# Substitutions in a minibinder against a cyanobacterial MpsC domain

The binder covers a mostly helical surface, with a few adjoining loop residues, on the Na+-translocating membrane potential-generating system MpsC domain-containing protein from Cyanophyceae. Leucine, valine and phenylalanine side chains lie there among polar and charged ones. All structures and binding effects described here are computed, and none has been measured.

Target sequence: MNIDSSSTDQYPTRGQLERKLSQSIQAFYRKNLGYQPGHTICHLFEKKLAIIIENSVTPTEQFLTEEGQGPLAKQVRDSLDNLTRSRLQQLIEDILGVEVKDLLSDVTLETGRMGIIAVLEGCPKVRNPESIQKKNPN

The starting minibinder has 93 residues and faces the target with its β-strands and loops.

Starting sequence: SLDGMEVRLIQAPEVDENTTEDDTLSYNLVVRDADGNIYLVIMVILNNKLTAIVITASGKQYEFEFEIPSIDPTEEELIDIAKEAVARVEAAQ

Predicted starting complex, target first:
Amino acid sequence: MNIDSSSTDQYPTRGQLERKLSQSIQAFYRKNLGYQPGHTICHLFEKKLAIIIENSVTPTEQFLTEEGQGPLAKQVRDSLDNLTRSRLQQLIEDILGVEVKDLLSDVTLETGRMGIIAVLEGCPKVRNPESIQKKNPN
Amino acid sequence: SLDGMEVRLIQAPEVDENTTEDDTLSYNLVVRDADGNIYLVIMVILNNKLTAIVITASGKQYEFEFEIPSIDPTEEELIDIAKEAVARVEAAQ
Repeated sequence: MNIDSSSTDQYPTRGQLERKLSQSIQAFYRKNLGYQPGHTICHLFEKKLAIIIENSVTPTEQFLTEEGQGPLAKQVRDSLDNLTRSRLQQLIEDILGVEVKDLLSDVTLETGRMGIIAVLEGCPKVRNPESIQKKNPN
Repeated sequence: SLDGMEVRLIQAPEVDENTTEDDTLSYNLVVRDADGNIYLVIMVILNNKLTAIVITASGKQYEFEFEIPSIDPTEEELIDIAKEAVARVEAAQ
């Protein structure tokens, strides 16, 4: 059970948030889409979150590509992005405790790498604020 | 005819004891008809309703709703629904 965070040094570290994000994103894909992507890296910096997902090509896209159905495989990617966008945004907001202003994404199908940038309304609260990088100088 | 269709379930969600009707569950199936045409069928289950989205090789999309007896349909039920959905698309073309 979570304890009131306002009274101690209970804020997570940047690394703890990044690890929770990576784990939660993989669980989201598994639960909703029925596949688990490869290594997922999340980096918090300033008011932004960068997410790199390796091996992001789904079994469906792989099968269609092997069957010579490249255009259909590209359409699967587009549908996947549309289906997941709002849920991914909600997940990020829930974990970081800040709103997402914008969510940008793209994939390199040849390498299977997906990149996502979330632009945040504010800085997430962390135990060492300098780890998210510079705030406006005083 | 439905007898000429080959269906393969490619992707399925992880359904377990914690899964409820409020969860969105997505299945992907591929249908190959007797002429060799490929259709992608995406089935989304939410609130005991199944929406089948059929995508043709040309990228056209069609949507159909089906009633399902539970949130955990059998593979056979999914295959039957996929065949029906593709048959409707073929009849409409």

Each mutant carries one substitution in the binder and is compared with the incumbent, the best design up to that point.

## Arg8Thr

Arg8Thr is predicted to weaken binding. In the starting design, Arg8 on the first strand lies against target Phe63. The mutant cannot be placed on the target with confidence, so its contacts are unknown, but threonine may be too short to cover the aromatic ring as arginine does. Arg8 stays.

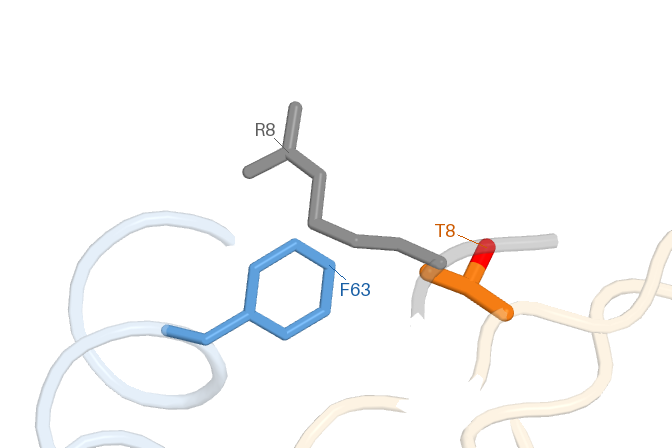
Arg8Thr beside target Phe63, with the old side chain in gray, the new one in orange and the target in blue. Only one of the repeated predictions is pictured each time, with dashes for its possible hydrogen bonds; some don't hold up in repeat predictions, and the text doesn't count them.

## Pro13His

The Pro13His mutant is a poorer predicted binder than the starting design. Pro13 sits in a loop and only grazes target Arg30, Lys31 and Gly34, and no reliable complex emerges with histidine. Such light contacts do not explain the loss. Proline restricts the backbone, so it may help shape the loop, and it is retained.

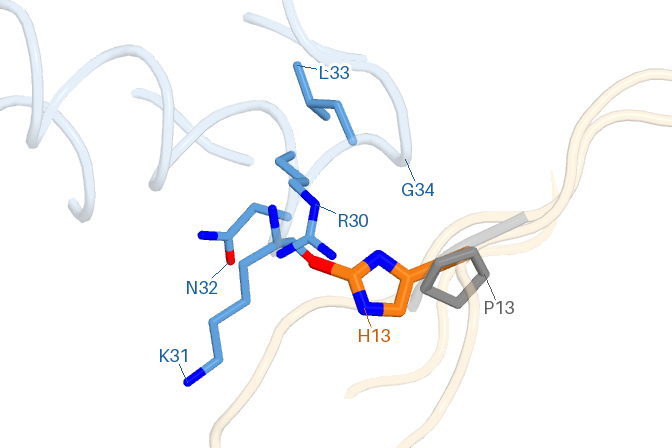
Pro13His with target Arg30, Lys31, Asn32, Leu33 and Gly34.

## Gln11Ile

Predicted affinity decreases with Gln11Ile. Gln11, on the first strand, hydrogen-bonds to the backbone of target Leu33 and Thr60 and to the Thr60 side chain, while resting against Gly34 and Pro59. The mutant's binding mode is uncertain, but an isoleucine side chain cannot form these bonds and would probably leave polar target groups without a partner. The starting design remains the incumbent.

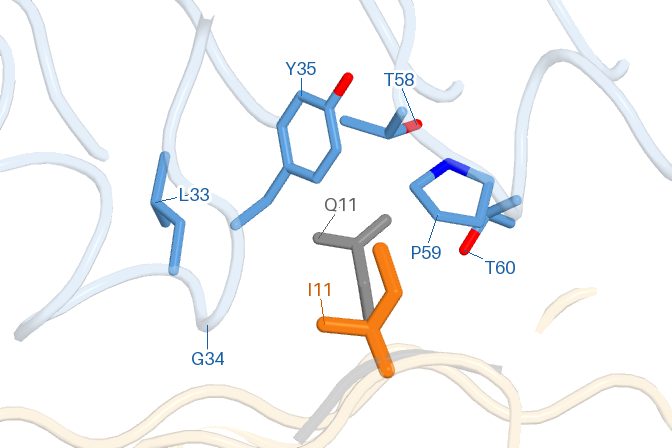
Gln11Ile with target Leu33, Gly34, Tyr35, Thr58, Pro59 and Thr60.

## Thr24Leu

Thr24Leu is predicted to strengthen binding greatly. Thr24, a loop residue, hydrogen-bonds to target Arg87 and, through its own backbone, to target Asn32. Leucine keeps the backbone bond and replaces the bond to Arg87 with packing. Elsewhere, binder Val30 gains contact with target Leu64, and the backbone of binder Gly59 loses its hydrogen bond to target Gln75.

Arginine has a hydrocarbon stem beneath its charged tip, and covering it may be worth more than a hydrogen bond that competes with water. This mutant becomes the incumbent.

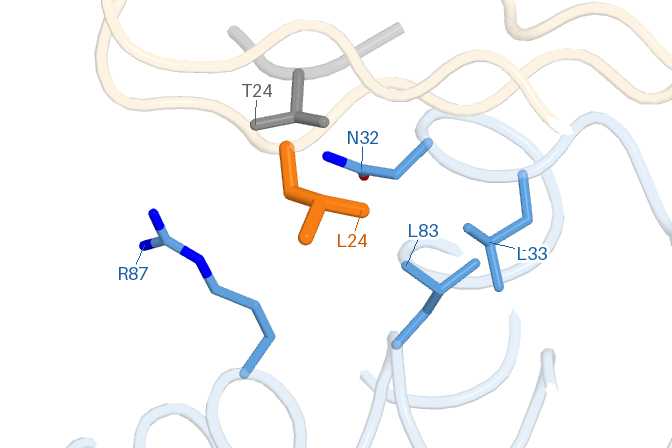
Thr24Leu with target Asn32, Leu33, Leu83 and Arg87.

## Leu24Lys

Leu24Lys is predicted to be severely damaging. Whereas leucine lies against target Arg87 and bonds through its backbone to Asn32, the lysine mutant yields no dependable model of the complex. A positive charge beside Arg87 is a likely cause. Taken with threonine, the result suggests that this site prefers a nonpolar side chain, and Leu24 is kept.

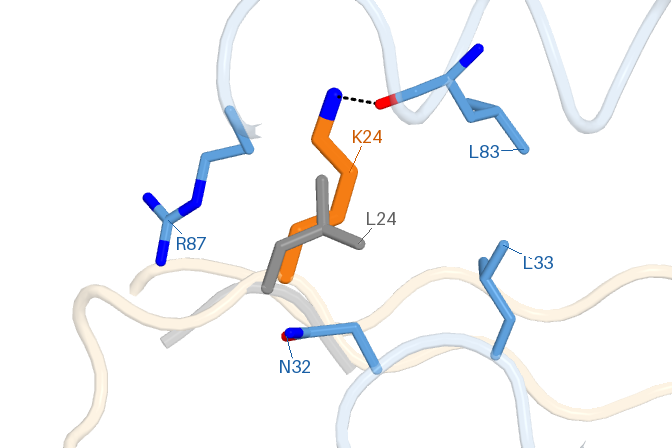
Leu24Lys with target Asn32, Leu33, Leu83 and Arg87.

## Leu40Ala

With Leu40Ala, predicted affinity increases. Leu40 on the third strand touches target Leu72 and Val76, while alanine reaches only Leu72. Its neighbors gain contacts, however: binder Ile42 meets target Leu80, binder Ile53 meets target Leu83, and binder Ile55 takes up target Val76.

The leucine may prop the sheet away from the target helix, so that a smaller residue lets a wider hydrophobic surface settle against it. Ala40 joins Leu24 in the incumbent.

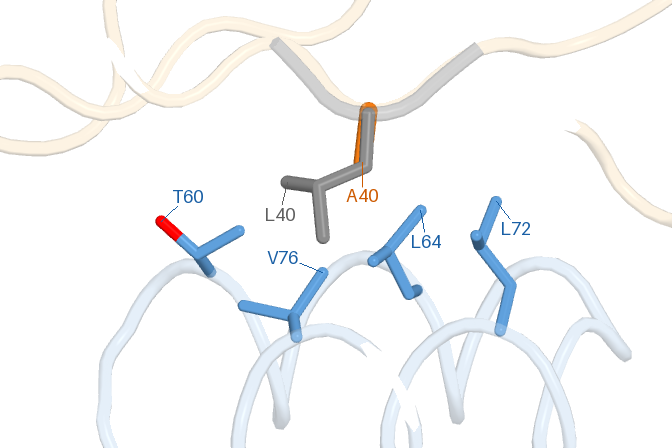
Leu40Ala with target Thr60, Leu64, Leu72 and Val76.

## Arg8Tyr

Arg8Tyr is predicted to be neutral. Tyrosine lies against target Phe63 as arginine does, and binder Gln11 picks up contact with target Gly34. The position evidently needs no positive charge. Unlike threonine, both residues extend well out from the strand, which supports the idea that reach matters. The incumbent keeps arginine.

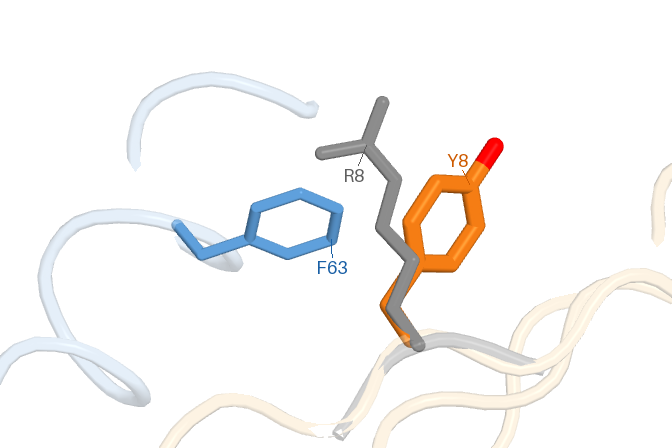
Arg8Tyr beside target Phe63.

## Arg8Lys

Predicted affinity is essentially unchanged by Arg8Lys. Lysine preserves the contact with target Phe63, presumably because its methylene chain offers the ring much the same surface as that of arginine. The substitution is not carried forward.

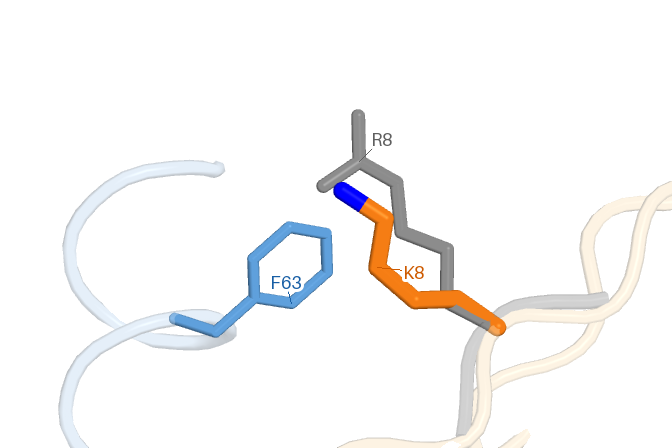
Arg8Lys beside target Phe63.

## Met43His

Met43His is predicted to be deleterious. Met43, on the third strand, has no persistent contact with the target, whereas histidine hydrogen-bonds to target Ser79 and touches Leu83. Binder Ile38 also gains target Phe63, and binder Val41 gains target Leu64 and Leu72. On the first strand, though, Arg8 loses target Phe63, Ile10 loses target Pro59, and Gln11 loses a hydrogen bond to target Thr58.

The pattern suggests that the sheet shifts to accommodate histidine, giving up more on the first strand than it gains on the third. Met43 stays.

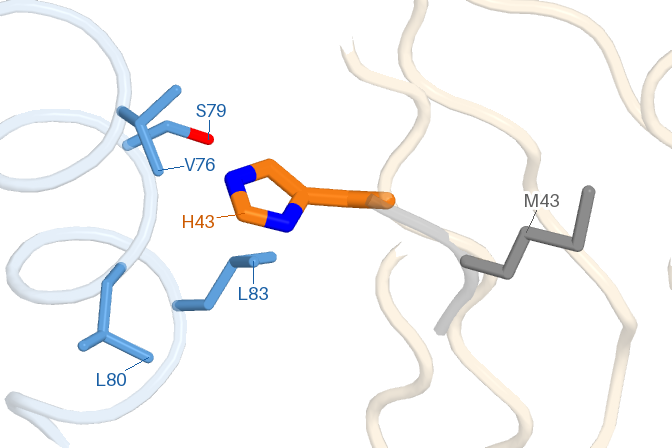
Met43His with target Val76, Ser79, Leu80 and Leu83.

## Asp22Gln

Asp22Gln is predicted to be tolerated, with no gain. This loop residue hydrogen-bonds to target Arg87 through its backbone, and glutamine does the same. Because the bond does not use the side chain, removing the negative charge plausibly costs little. The incumbent retains Asp22.

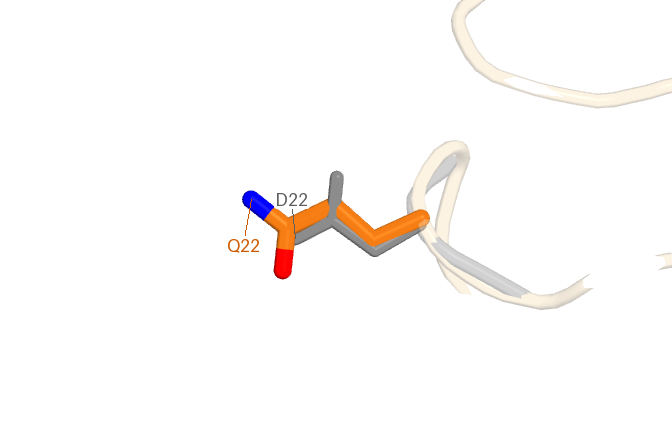
Asp22Gln, with no target residue near enough to be drawn.

## Ile10Val

The Ile10Val mutant is about as good a predicted binder as the incumbent. Ile10, on the first strand, contacts target Pro59, Thr60 and Phe63. Valine, one carbon smaller, keeps Pro59 and Thr60 but no longer reaches Phe63. That contact appears dispensable, perhaps because binder Arg8 and Val30 also cover the ring. Ile10 remains in place.

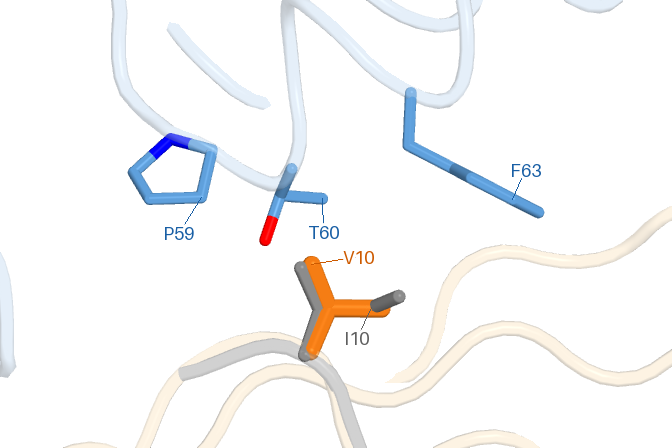
Ile10Val with target Pro59, Thr60 and Phe63.

## Glu75Lys

Glu75Lys leaves predicted affinity about the same. The position lies on the binder's helix, where neither glutamate nor lysine makes lasting contact with the target. This probably explains why even a charge reversal has so little effect. It is not adopted.

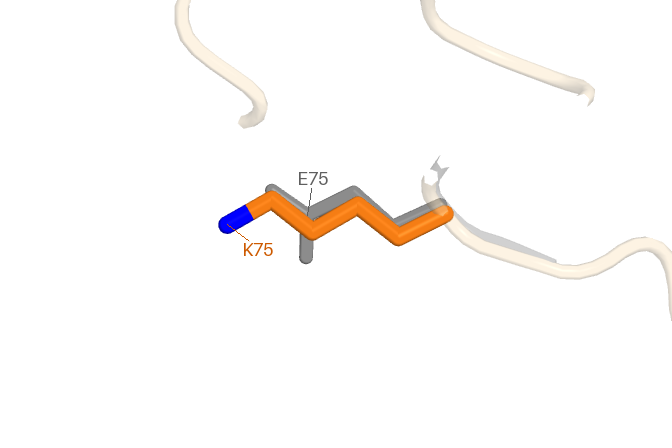
Glu75Lys, with no target residue close enough to show.

## Ser26Ile

Ser26Ile is predicted to be beneficial. Ser26, on the second strand, shares a backbone-to-backbone hydrogen bond with target Asn32. Isoleucine preserves it and adds packing against target Leu33. Binder Leu24 also gains contact with target Thr84, while binder Asn28 loses its hydrogen bond to target Thr60.

The β-branched isoleucine suits a strand and gives Leu33 a nonpolar partner, which seems to outweigh the lost bond. The new incumbent carries Leu24, Ile26 and Ala40.

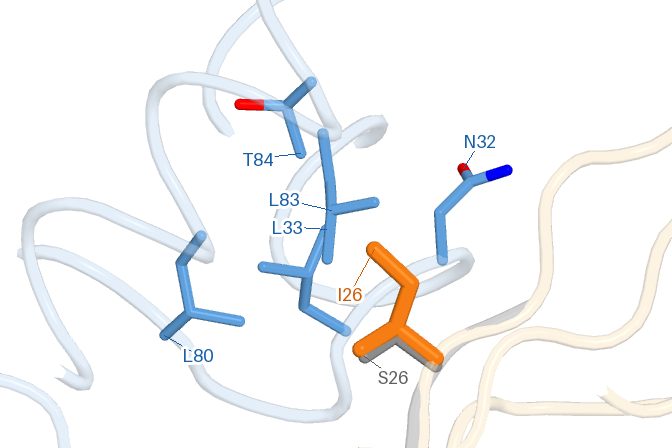
Ser26Ile with target Asn32, Leu33, Leu80, Leu83 and Thr84.

## Asn28Tyr

Asn28Tyr gives a poorer predicted binder. Asn28, on the second strand, rests against target Thr60, and tyrosine extends that contact to Val76. Binder Ile26 gains target Leu83, but binder Leu24 loses target Thr84 and binder Ile42 loses target Leu80. The large ring may act as a wedge that disturbs the surrounding packing, much as leucine appears to at position 40. Asn28 is kept.

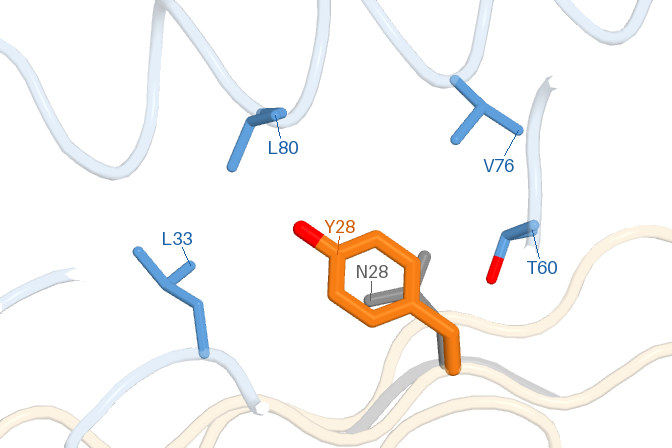
Asn28Tyr with target Leu33, Thr60, Val76 and Leu80.

## Ile53Val

Ile53Val is predicted to have little effect on binding. Ile53, on the fourth strand, contacts target Leu83, whereas valine only brushes Ser79. The contact between this position and Leu83 therefore seems to contribute little by itself, although it is among those that appear with Leu40Ala. The incumbent is unchanged.

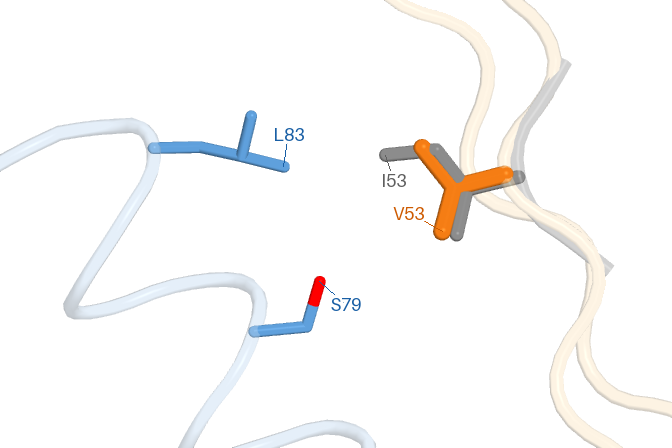
Ile53Val with target Ser79 and Leu83.

## Asn28Thr

Predicted affinity holds steady with Asn28Thr. Threonine sits against target Thr60 just as asparagine does. Set beside the tyrosine result, this suggests that compact size matters more here than the amide group. Asparagine stays in the incumbent.

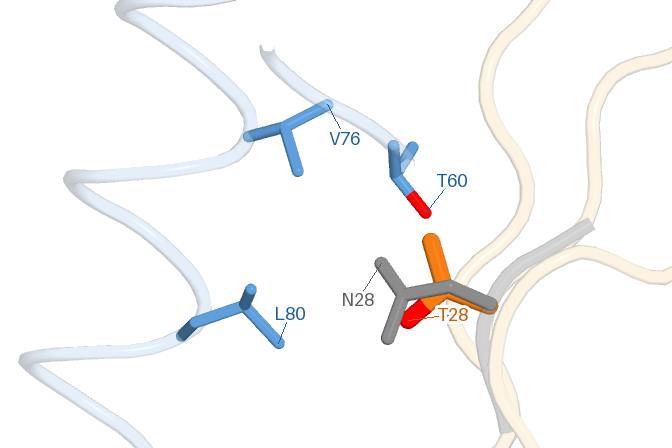
Asn28Thr with target Thr60, Val76 and Leu80.

## Arg32Leu

Arg32Leu is predicted to be neutral. Binder Arg32, on the second strand, forms a salt bridge with target Glu67, and leucine loses it without making a stable contact of its own. Salt bridges at the rim of an interface often add little, since water solvates both partners well, and that may be the case here. Arg32 is retained.

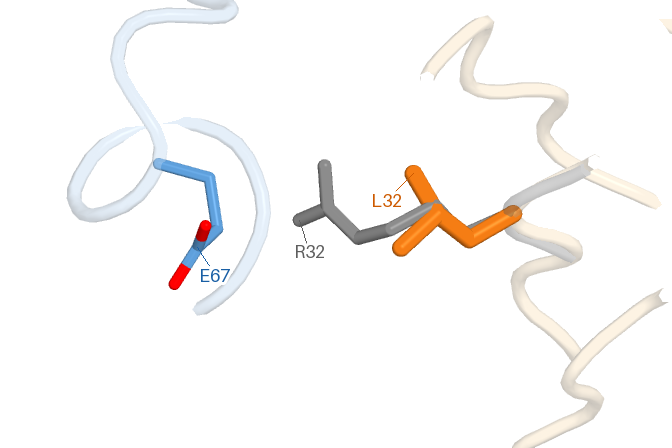
Arg32Leu beside target Glu67.

## Arg8Lys in the Ile26 background

Made in the incumbent that now includes Ile26, Arg8Lys is again predicted to be tolerated without benefit. Both side chains lie against target Phe63, so the two long, basic residues appear interchangeable in either background. The incumbent keeps Arg8.

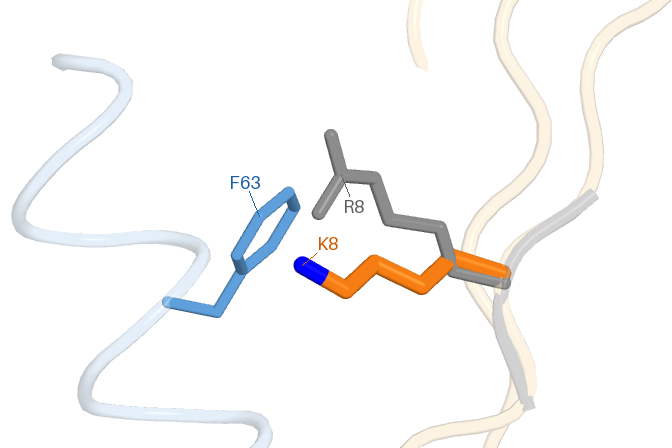
Arg8Lys next to target Phe63.

## The Thr24Leu/Ser26Ile/Leu40Ala design

The best design overall is Thr24Leu/Ser26Ile/Leu40Ala. It is a far better predicted binder than the starting design, and its interface is modelled with confidence.

Final sequence: SLDGMEVRLIQAPEVDENTTEDDLLIYNLVVRDADGNIYAVIMVILNNKLTAIVITASGKQYEFEFEIPSIDPTEEELIDIAKEAVARVEAAQ

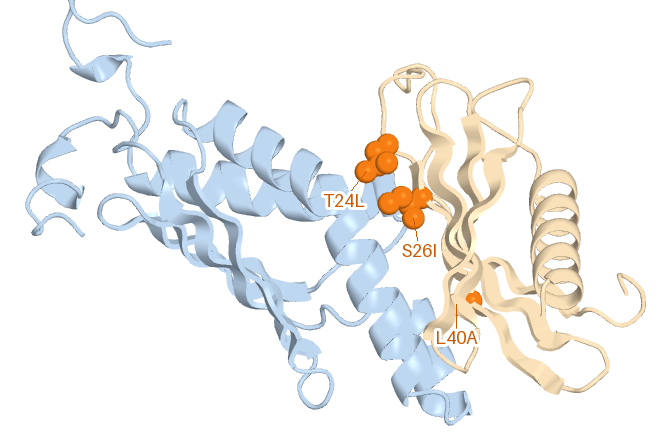
The whole final complex, with the target in pale blue, the binder in pale orange and the side chains of Thr24Leu/Ser26Ile/Leu40Ala as orange spheres.

## What this target wants from a binder

The predictions favor nonpolar side chains at binder positions 24 and 26, where the backbone hydrogen-bonds to target Asn32. Leu24 covers target Thr84 and Arg87, and Ile26 covers target Leu33. They also favor small residues in the middle of the sheet, with alanine at 40 and asparagine or threonine at 28. These appear to leave room for binder Ile42 and Ile55 to meet the target helix bearing Leu72, Val76 and Leu80.

On the first strand, the models prefer glutamine at 11 for its hydrogen bonds to target Leu33, Thr58 and Thr60. Position 8 does best with a side chain long enough to reach target Phe63, whether arginine, lysine or tyrosine. There is more latitude at 10 and 53, which accept valine, and at 22, 32 and 75, where the substitutions tried are predicted to be neutral.

The predictions argue most strongly against lysine at 24, beside target Arg87. They also disfavor threonine at 8, isoleucine at 11, histidine in place of Pro13 or Met43, and bulk at 28 or 40. At positions 28, 40 and 43, the side chain that touches more of the target gives the poorer predicted binder, so a new contact is best judged together with what it costs the rest of the sheet.